Designing a minibinder against a CENP-V/GFA domain-containing protein

The binder covered a varied surface on a CENP-V/GFA domain-containing protein. In the middle lay strands bearing aromatic and aliphatic side chains, with an aspartate toward one edge. The other edge was made of loops, one of which presented a serine, a threonine and an arginine. The binder, a minibinder of 86 residues, met this surface with its own strands and loops.

Target sequence: MESIKNGSCLCKEVHYQLEGDFDCFYLCHCSYCQKDTGSAHSANLFSSNSRLKWTKGESYVRTFTLPSTRHVKSFCSKCGSALPSIQNNGELLVIPAGSLDTPITIKPNAHLFTDSRADWDNKLEALDSFTGLPS

Starting binder sequence: QEEVELEFEIEVLEGDKEPYFIVVTRPGGPKYILLAVVDEEGRLQILGVFKVSKNSPRYEVIEKEVEEVERDGKRYYRVRARLRKQ

Computed backbone of the complex, before any changes:
């Protein structure tokens, strides 16, 4: 029937469950997303046919809406990591890809607003890559 | 080949110069997720449309009419859009 997905915050004090499917997946480079994440872009999945259930630590979930915008951030008040938010009067669920523990089976649809990307967010694939350090 | 017409309103917000997503439901039909932004000329642009379904196919906007209306001190875009499945 509906697929089940699980996720959590960095400190593991918040857990959630999703019942449903993802409709799309975007990497957004706009200035709000850079500030929200402290990084080059957000990575969000979007769903309008999923139900969100907090299975642990709902009391630690906080939601911020930037005034006069549609930008919403939900996060764990203990560790700050991003968590799913409900938008559009309950009709749209926005899920930070990094908060999911269940493997994501769809690919990002596109990068958005690449004209707004940070100067350092250019040609990153050309940088040196390391698989790790000797232990 | 599949063409769909959507008619809806979106409240105008100052922050809409950054991209946002909305859900539009056809009367008696499926929901669509729209990726939208207001450009620097103040015009509503619809950058992407996905039909809410198991496969969530993408649609392109082939025709769009937008008017601004005001109700109870709030401003809205009233949109009529014709879509084609990609």
């Amino acid at each position: 029937m509906e697929s089940i997905k699980n996720g959590s915050c960095l400190c593991k004090e918040v857990h959630y469950q999703l019942e449903g499917d993802f409709d799309c997946f975007y990497l957004c480079h706009c200035s709000y997303c850079q500030k929200d994440t402290g990084s080059a872009h957000s990575a969000n999945l979007f769903s309008s046919n999923s139900r969100l259930k907090w299975t642990k630590g709902e009391s630690y979930v906080r939601t911020f809406t930037l005034p006069s915008t549609r930008h919403v951030k939900s996060f764990c008040s203990k560790c700050g990591s991003a968590l799913p938010s409900i938008q559009n009067n309950g009709e749209l669920l926005v899920i930070p890809a990094g908060s999911l523990d269940t493997p994501i089976t769809i690919k990002p649809n596109a990068h958005l607003f690449t004209d707004s990307r940070a100067d350092w967010d250019n040609k990153l694939e050309a940088l040196d890559s390391f698989t790790g350090l000797p232990s | 080949q599949e063409e769909v017409e959507l008619e809806f309103e979106i409240e105008v917000l100052e922050g809409d110069k950054e991209p946002y997503f909305i859900v539009v439901t056809r009367p008696g039909g499926p929901k669509y997720i729209l990726l939208a932004v207001v450009d620097e000329e103040g015009r509503l642009q619809i950058l992407g449309v996905f039909k809410v379904s198991k496969n969530s196919p993408r649609y392109e906007v082939i025709e769009k009419e937008v008017e601004e209306v005001e109700r109870d001190g709030k401003r809205y875009y009233r949109v009529r859009a014709r879509l084609r499945k990609q």

All structures and binding effects described here were computed with a model, and none was measured.

At the start, binder Phe21 and Phe50 both rested on target Tyr26, with Phe21 also reaching Phe46 and Phe50 reaching Cys24. Binder Ile33 lay against target Asp23 and Leu92. Toward the edges, binder Asp16 formed a salt bridge with target Arg70, and binder Ser56 hydrogen-bonded to target Asp23. Each trial made substitutions in the template, meaning the best design up to that point, and was compared with it.

1. D16E+E18G+I33L was predicted to be beneficial. In the binder loop, Glu16 kept the salt bridge to target Arg70 and added a hydrogen bond to that residue's backbone, perhaps through its longer reach. Gly18 gave up the glutamate's contacts with target Cys30, Ser31 and Tyr32, while Leu33, on the third strand, covered target Asp23 and Leu92 as isoleucine had. Binder Phe21 gained a backbone hydrogen bond to target Asn88. No single substitution could be credited, and all three entered the template.

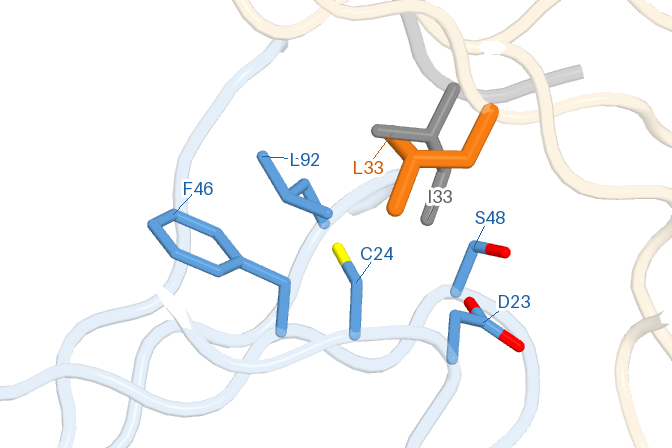
Binder substitution I33L beside target Asp23, Cys24, Phe46, Ser48 and Leu92, with the old side chain gray, the new one orange and target residues blue. Here and below, any dashes link polar atoms that lie close in one sampled model; the description keeps to bonds found in a majority of the models.

2. F21Y scored far below the template. On the binder's second strand, Phe21 had nestled against target Tyr26, Phe46 and Leu92. Tyrosine held on to Phe46 and Leu92 but lost Tyr26, and the binder's contacts with target Ser48 and Leu112 loosened. The added hydroxyl probably found neither room nor a partner in this nonpolar spot.

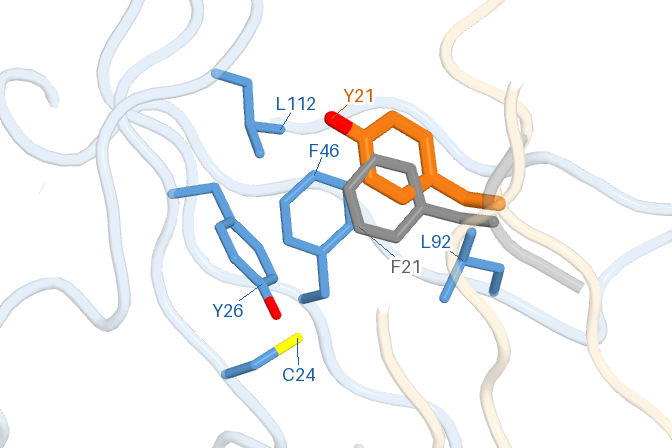
F21Y among target Cys24, Tyr26, Phe46, Leu92 and Leu112.

3. Predicted affinity decreased with I10V+Y32F+F50I. Binder position 10 only grazed target Arg70, and binder position 32 had no lasting contact before or after. On the fourth strand, Ile50 touched target Asp23 and Cys24 but missed Tyr26 and Asn109, which the phenylalanine had reached. Binder Ser56 also let go of target Asp23. Losing the ring at 50 was a likely cause, though it was not isolated.

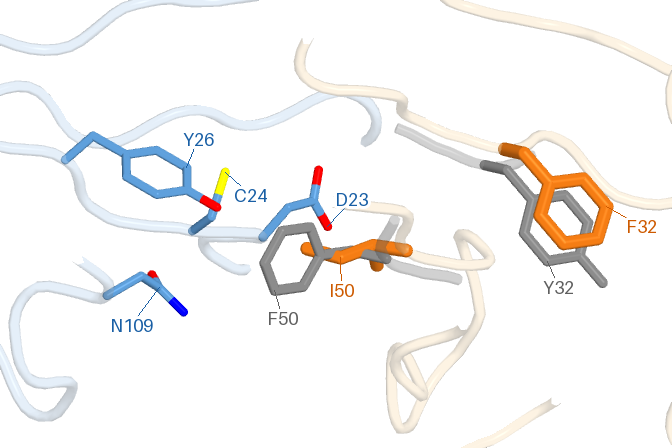
F50I and Y32F on the binder, shown with target Asp23, Cys24, Tyr26 and Asn109.

4. E11L+F21L+L35P was expected to hurt. The binder shifted on the target: Leu21 left the site formed by target Tyr26, Phe46 and Leu92 for Leu112, and Pro35 traded target Tyr26 and Leu112 for Phe113. Binder position 11 lost its backbone hydrogen bond to target Arg70, and binder Glu16 its salt bridge. Proline lacks an amide hydrogen and may have disturbed the third strand, adding to the loss of the ring at 21.

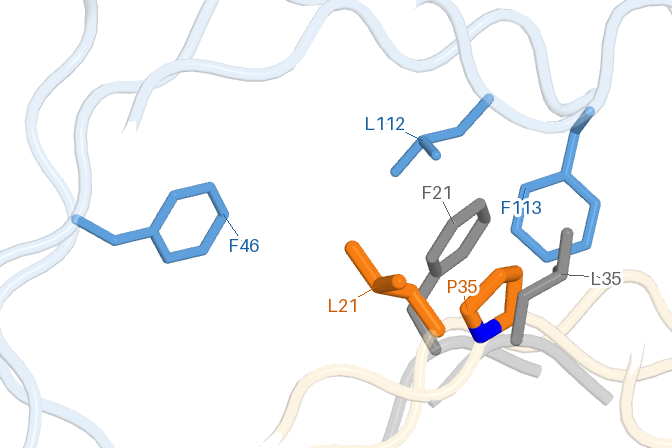
F21L and L35P near target Phe46, Leu112 and Phe113, with the old binder laid onto the new pose.

5. The E16R+F21S design was expected to be a much weaker binder. It could not be placed reliably on the target, so its contacts were unknown. Chemistry suggested two problems: arginine put a positive charge where glutamate had paired with target Arg70, and serine was too small and polar to replace a phenyl ring against target Tyr26, Phe46 and Leu92.

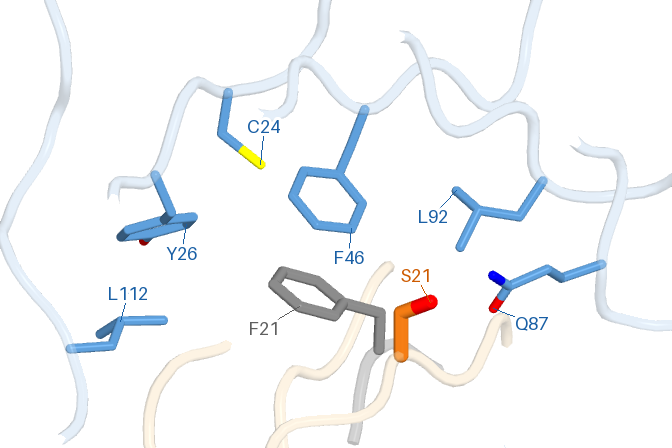
F21S with target Cys24, Tyr26, Phe46, Gln87, Leu92 and Leu112.

6. E16D+F50K was predicted to be strongly deleterious. Binder Asp16 preserved both the salt bridge and the hydrogen bond to target Arg70, and added contacts with Ser68 and Thr69. Binder Lys50, however, exchanged packing on target Cys24, Tyr26 and Asn109 for a hydrogen bond to the Asp23 backbone, while binder Ser56 lost Asp23. The contacts pointed to the lysine, a charged chain being a poor stand-in for a packed ring.

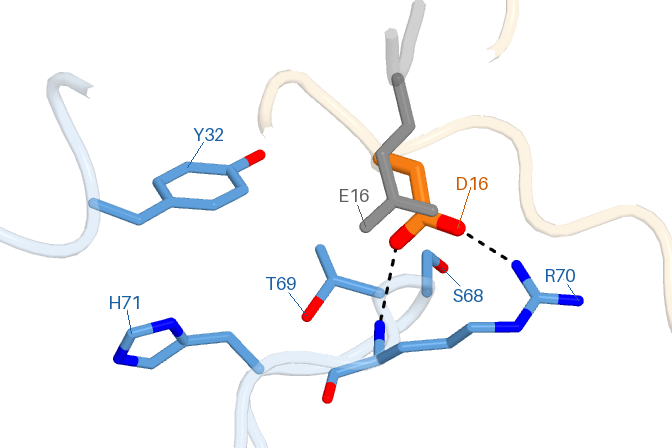
E16D next to target Tyr32, Ser68, Thr69, Arg70 and His71.

7. G18M scored below the template. The binder's loop glycine had only brushed target Phe113, whereas methionine lay on target Cys30 and Tyr32, much as the original glutamate had. Neighboring binder Pro19 lost target Leu112, a contact it had gained in trial 1. Having no side chain at 18 may have let the loop seat that proline better.

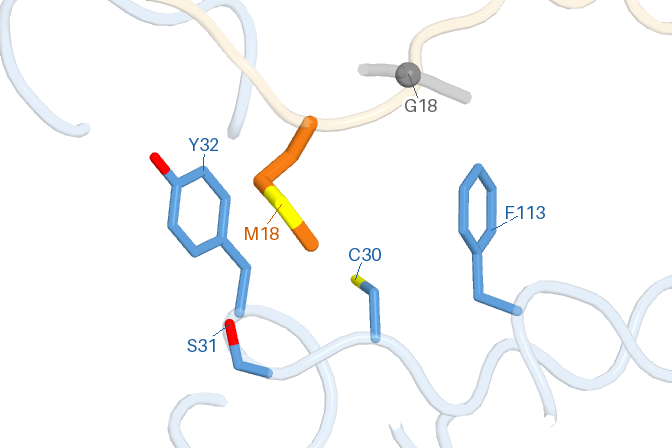
G18M facing target Cys30, Ser31, Tyr32 and Phe113.

8. With Y20F, predicted affinity increased. Either ring at this second-strand position of the binder leaned on target Arg70, so the hydroxyl was dispensable for that contact. Binder Glu16 actually lost its hydrogen bond to the Arg70 backbone, and the contacts did not explain the gain. Phe20 joined the template.

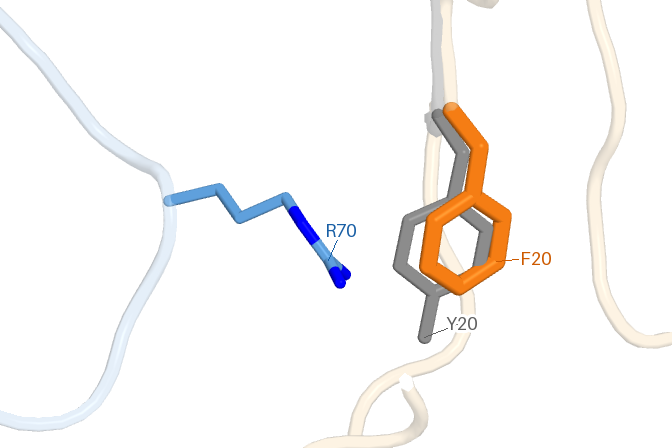
Y20F alongside target Arg70.

9. L33Y was expected to hurt badly. Binder Leu33 had sat against target Asp23 and Leu92. Tyrosine kept both, hydrogen-bonded to Asp23 and spread onto target Cys24 and Ser48. But the binder moved, breaking the backbone hydrogen bond from its Phe21 to target Asn88 and pulling its Val23 off target Ser48 and Glu91. A space that accepted leucine or isoleucine was apparently too tight for tyrosine.

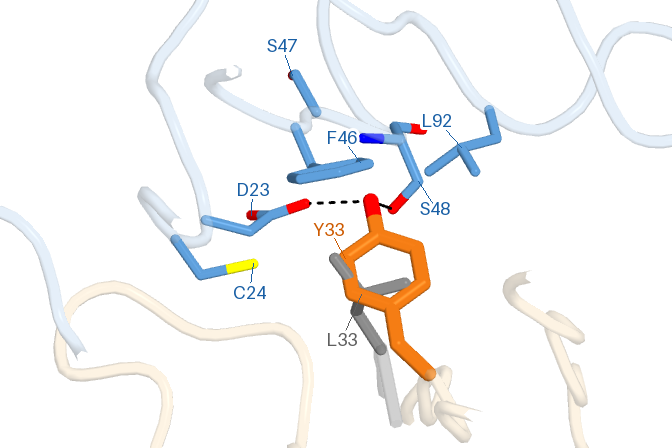
L33Y among target Asp23, Cys24, Phe46, Ser47, Ser48 and Leu92.

10. G15D+F21I+S56N scored well below the template. Binder Asp15 made backbone hydrogen bonds to target Tyr32 and Ser68, where glycine had made no stable contact. Against that, binder Ile21 lost target Tyr26, and binder Asn56 bonded to the backbone of target Asp23 in place of the serine's side-chain bond and packing. Binder Phe50 also slipped off target Cys24. This trial alone could not apportion the effect.

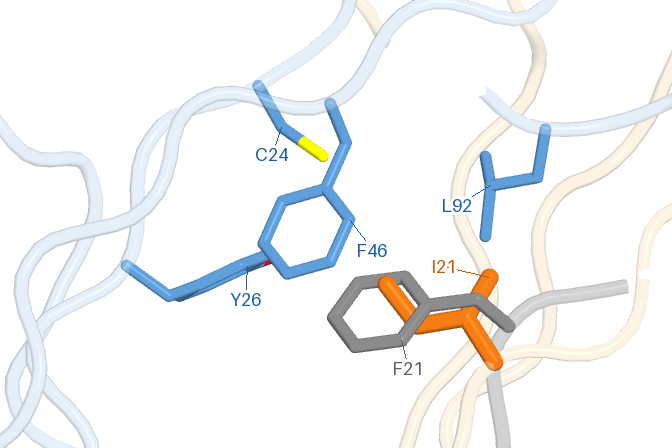
F21I within the triple substitution, with target Cys24, Tyr26, Phe46 and Leu92.

11. F21I by itself was predicted to be deleterious. Binder Ile21 retained target Phe46 and Leu92 and the backbone hydrogen bond to Asn88, but fell short of Tyr26. Extra contacts from binder Glu16 and Pro19 did not compensate. Nonpolar character was evidently not enough here, and the length and flat shape of the phenyl ring seemed to matter.

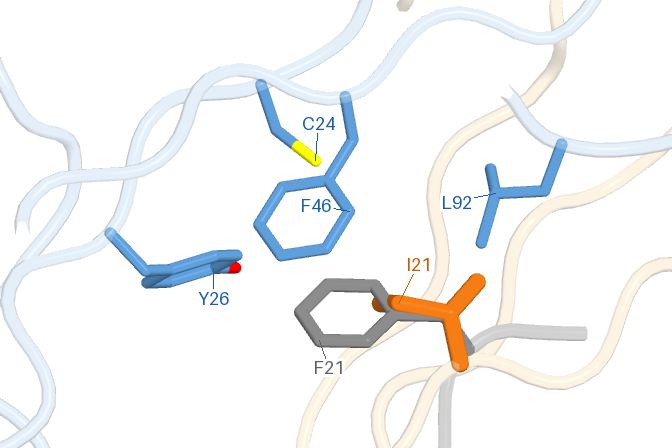
F21I alone, with target Cys24, Tyr26, Phe46 and Leu92.

12. N55G lowered the predicted affinity. Neither residue at this binder loop position touched the target consistently, and adjacent binder Ser56 even gained a hydrogen bond to the backbone of target Phe22. The contacts left the result unexplained, although glycine may have made the loop too flexible.

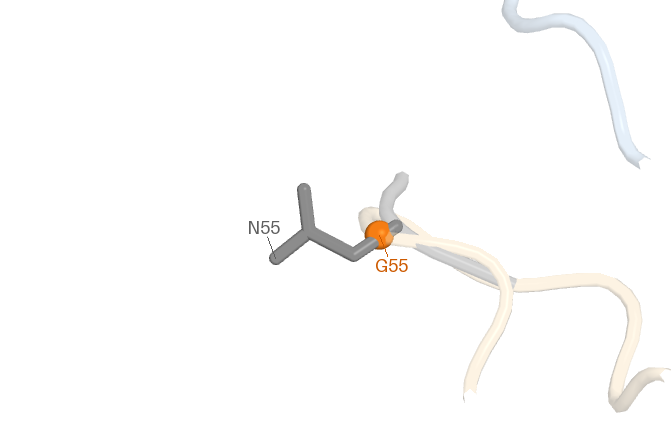
N55G on the binder, with no target residue close enough to be drawn.

13. L13Q+K31L+K54H was expected to give a far weaker binder. In a shifted pose, binder Gln13 touched target Ser68 instead of Thr69. Binder Leu31 packed against target Glu91 and Leu92 but could not make the lysine's hydrogen bond to the Ser48 backbone, and binder His54 paired its backbone with that of target Asp23. Binder Glu11 and Glu16 lost their polar links to target Arg70, which plausibly outweighed the new contacts.

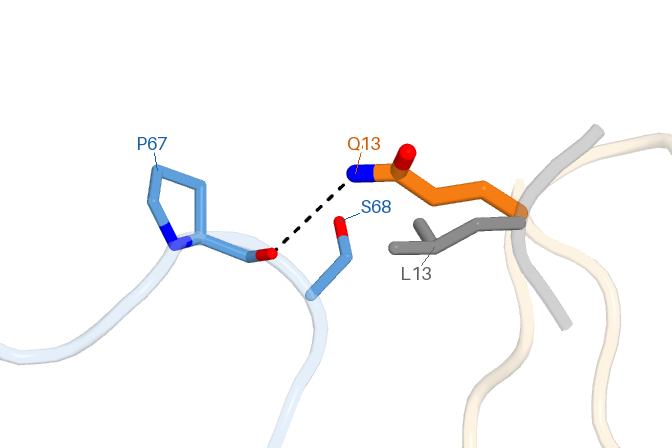
L13Q near target Pro67 and Ser68, with the old binder laid onto the new pose.

14. G15D+K51R was expected to help. As in trial 10, binder Asp15 formed backbone hydrogen bonds to target Tyr32 and Ser68 and rested on Ser68, where glycine had had no firm hold. Binder Glu16 regained the backbone of target Arg70 and touched Thr69. Position 51 made no regular target contact as lysine or arginine. A better-seated loop was the likelier explanation, though Asp15 was not tested alone. Both substitutions were carried into the template.

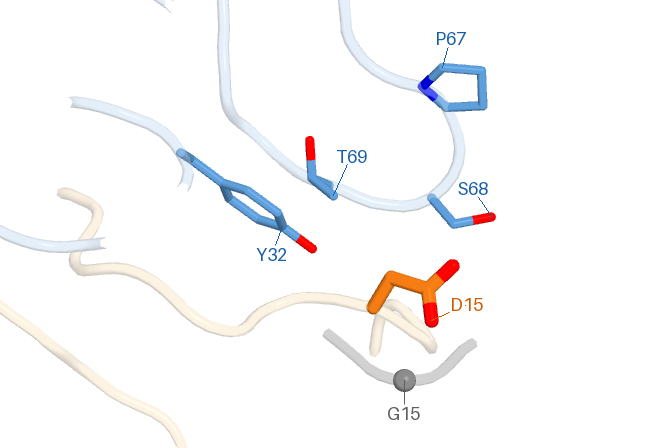
G15D beside target Tyr32, Pro67, Ser68 and Thr69, with the old binder laid onto the new pose.

15. V12I+G48D was predicted to be about neutral. Binder position 12 stayed out of the interface, while Asp48, on the binder's fourth strand, added a hydrogen bond to target Tyr26 that glycine had not made. Such a bond may only have repaid the cost of removing water from the carboxylate. The template was left unchanged.

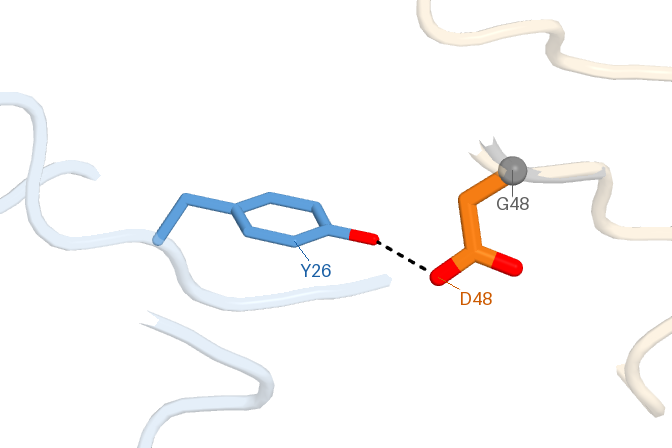
G48D next to target Tyr26.

16. Predicted affinity fell with F21I+F50I+Y77R. Both binder phenylalanines had been in contact with target Cys24 and Tyr26, and neither isoleucine reached those residues. Binder Arg77 also brought a positive charge near target Arg70, where the tyrosine had made no persistent contact. Lost aromatic packing and charge repulsion could each have contributed.

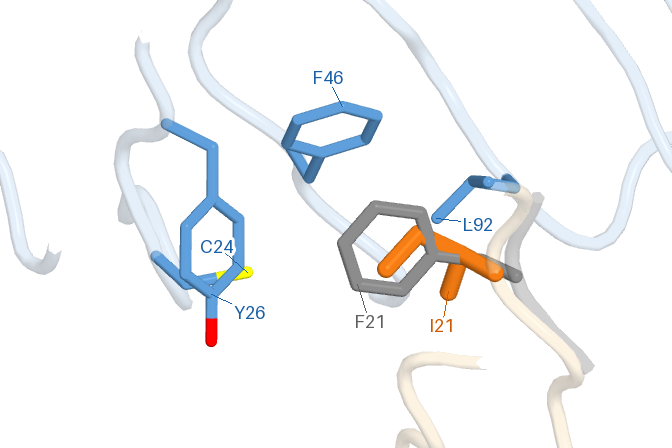
F21I from this combination, with target Cys24, Tyr26, Phe46 and Leu92.

17. S56N scored below the template. Binder Ser56 had tucked against target Asp23 and hydrogen-bonded to its side chain, whereas asparagine bonded only to its backbone. Nearby, binder Leu33 lost target Leu92 and binder Val52 lost target Asn49. The larger amide probably could not sit as close as the small hydroxyl.

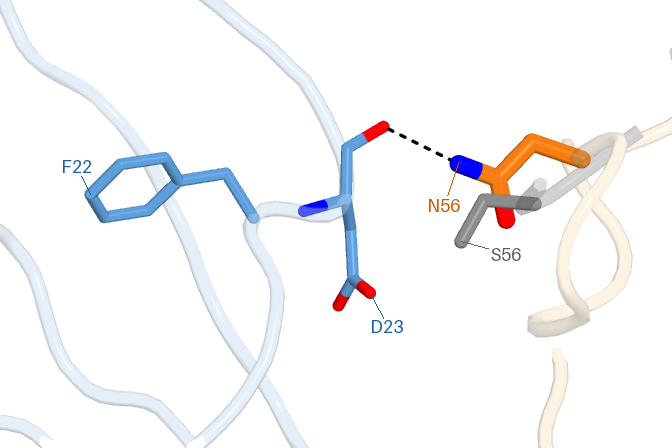
S56N beside target Phe22 and Asp23.

18. V37A+F50I+L83A was expected to hurt. Binder Ala37 still touched target Phe113, as valine had, and position 83 lay outside the interface. Binder Ile50 kept target Cys24 but again missed Tyr26, and binder Val52 and Ser56 lost their packing on target Asn49 and Asp23. This suggested a loosened edge, though the alanines may also have weakened the binder's own fold.

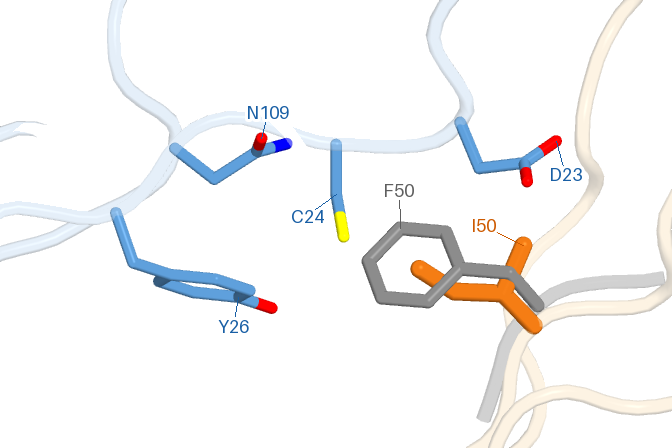
F50I from the V37A+F50I+L83A design, with target Asp23, Cys24, Tyr26 and Asn109.

19. T25R+V37A+F50I brought a large decrease in predicted affinity. Binder Ala37 and Ile50 behaved as in trial 18, keeping target Phe113 and Cys24 while Ile50 lost Tyr26. Binder Ile10 and Glu16 gave up packing on target Arg70 and Thr69. Position 25 had no dependable target contact as threonine or arginine, so the contacts did not clearly explain the steeper drop.

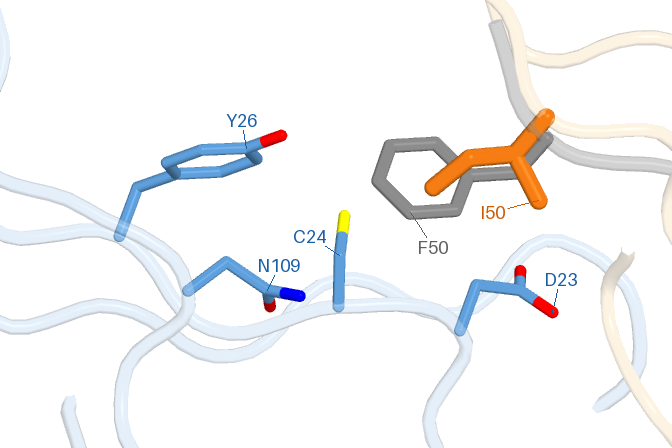
F50I from the T25R+V37A+F50I design, with target Asp23, Cys24, Tyr26 and Asn109.

The best design was the template from trial 14, carrying G15D+D16E+E18G+Y20F+I33L+K51R. It scored far above the starting binder, and its interface was modelled with confidence.

Final binder sequence: QEEVELEFEIEVLEDEKGPFFIVVTRPGGPKYLLLAVVDEEGRLQILGVFRVSKNSPRYEVIEKEVEEVERDGKRYYRVRARLRKQ

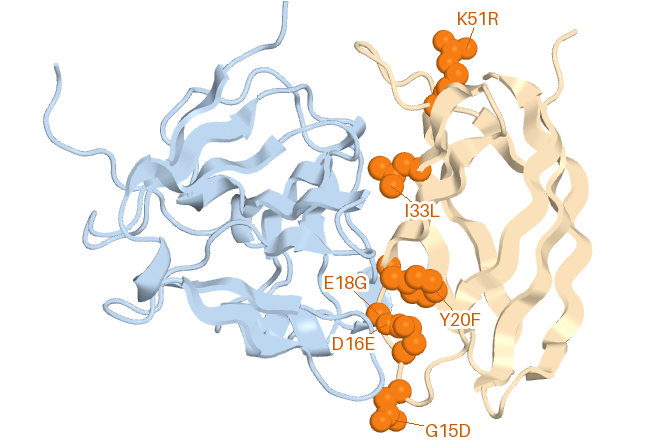
The whole final complex, with the target pale blue, the binder pale orange and side chains that differ from the start as orange spheres.

The predictions favored a binder with phenylalanines at 21 and 50, both against target Cys24 and Tyr26, with Phe21 also covering Phe46 and Leu92. Every design that replaced either ring scored lower, although only position 21 was tested alone. Around them, the preferred binder had a medium aliphatic side chain at 33 against target Leu92 and a small hydroxyl at 56 for target Asp23. Its Pro19, Leu35 and Val37 covered target Leu112 and Phe113.

At the target loop from Ser68 to Arg70, the predictions favored an acidic binder residue at 16 for the salt bridge, phenylalanine at 20 against the arginine, and glycine rather than methionine at 18. Aspartate at 15 probably helped to seat this part of the binder. They disfavored tyrosine at 21 or 33, glycine at 55 and asparagine at 56. On the less certain evidence of combined substitutions, they also argued against lysine at 50, proline at 35 and positive charge near target Arg70. New contacts were worth little when they displaced the ones already holding the binder in place.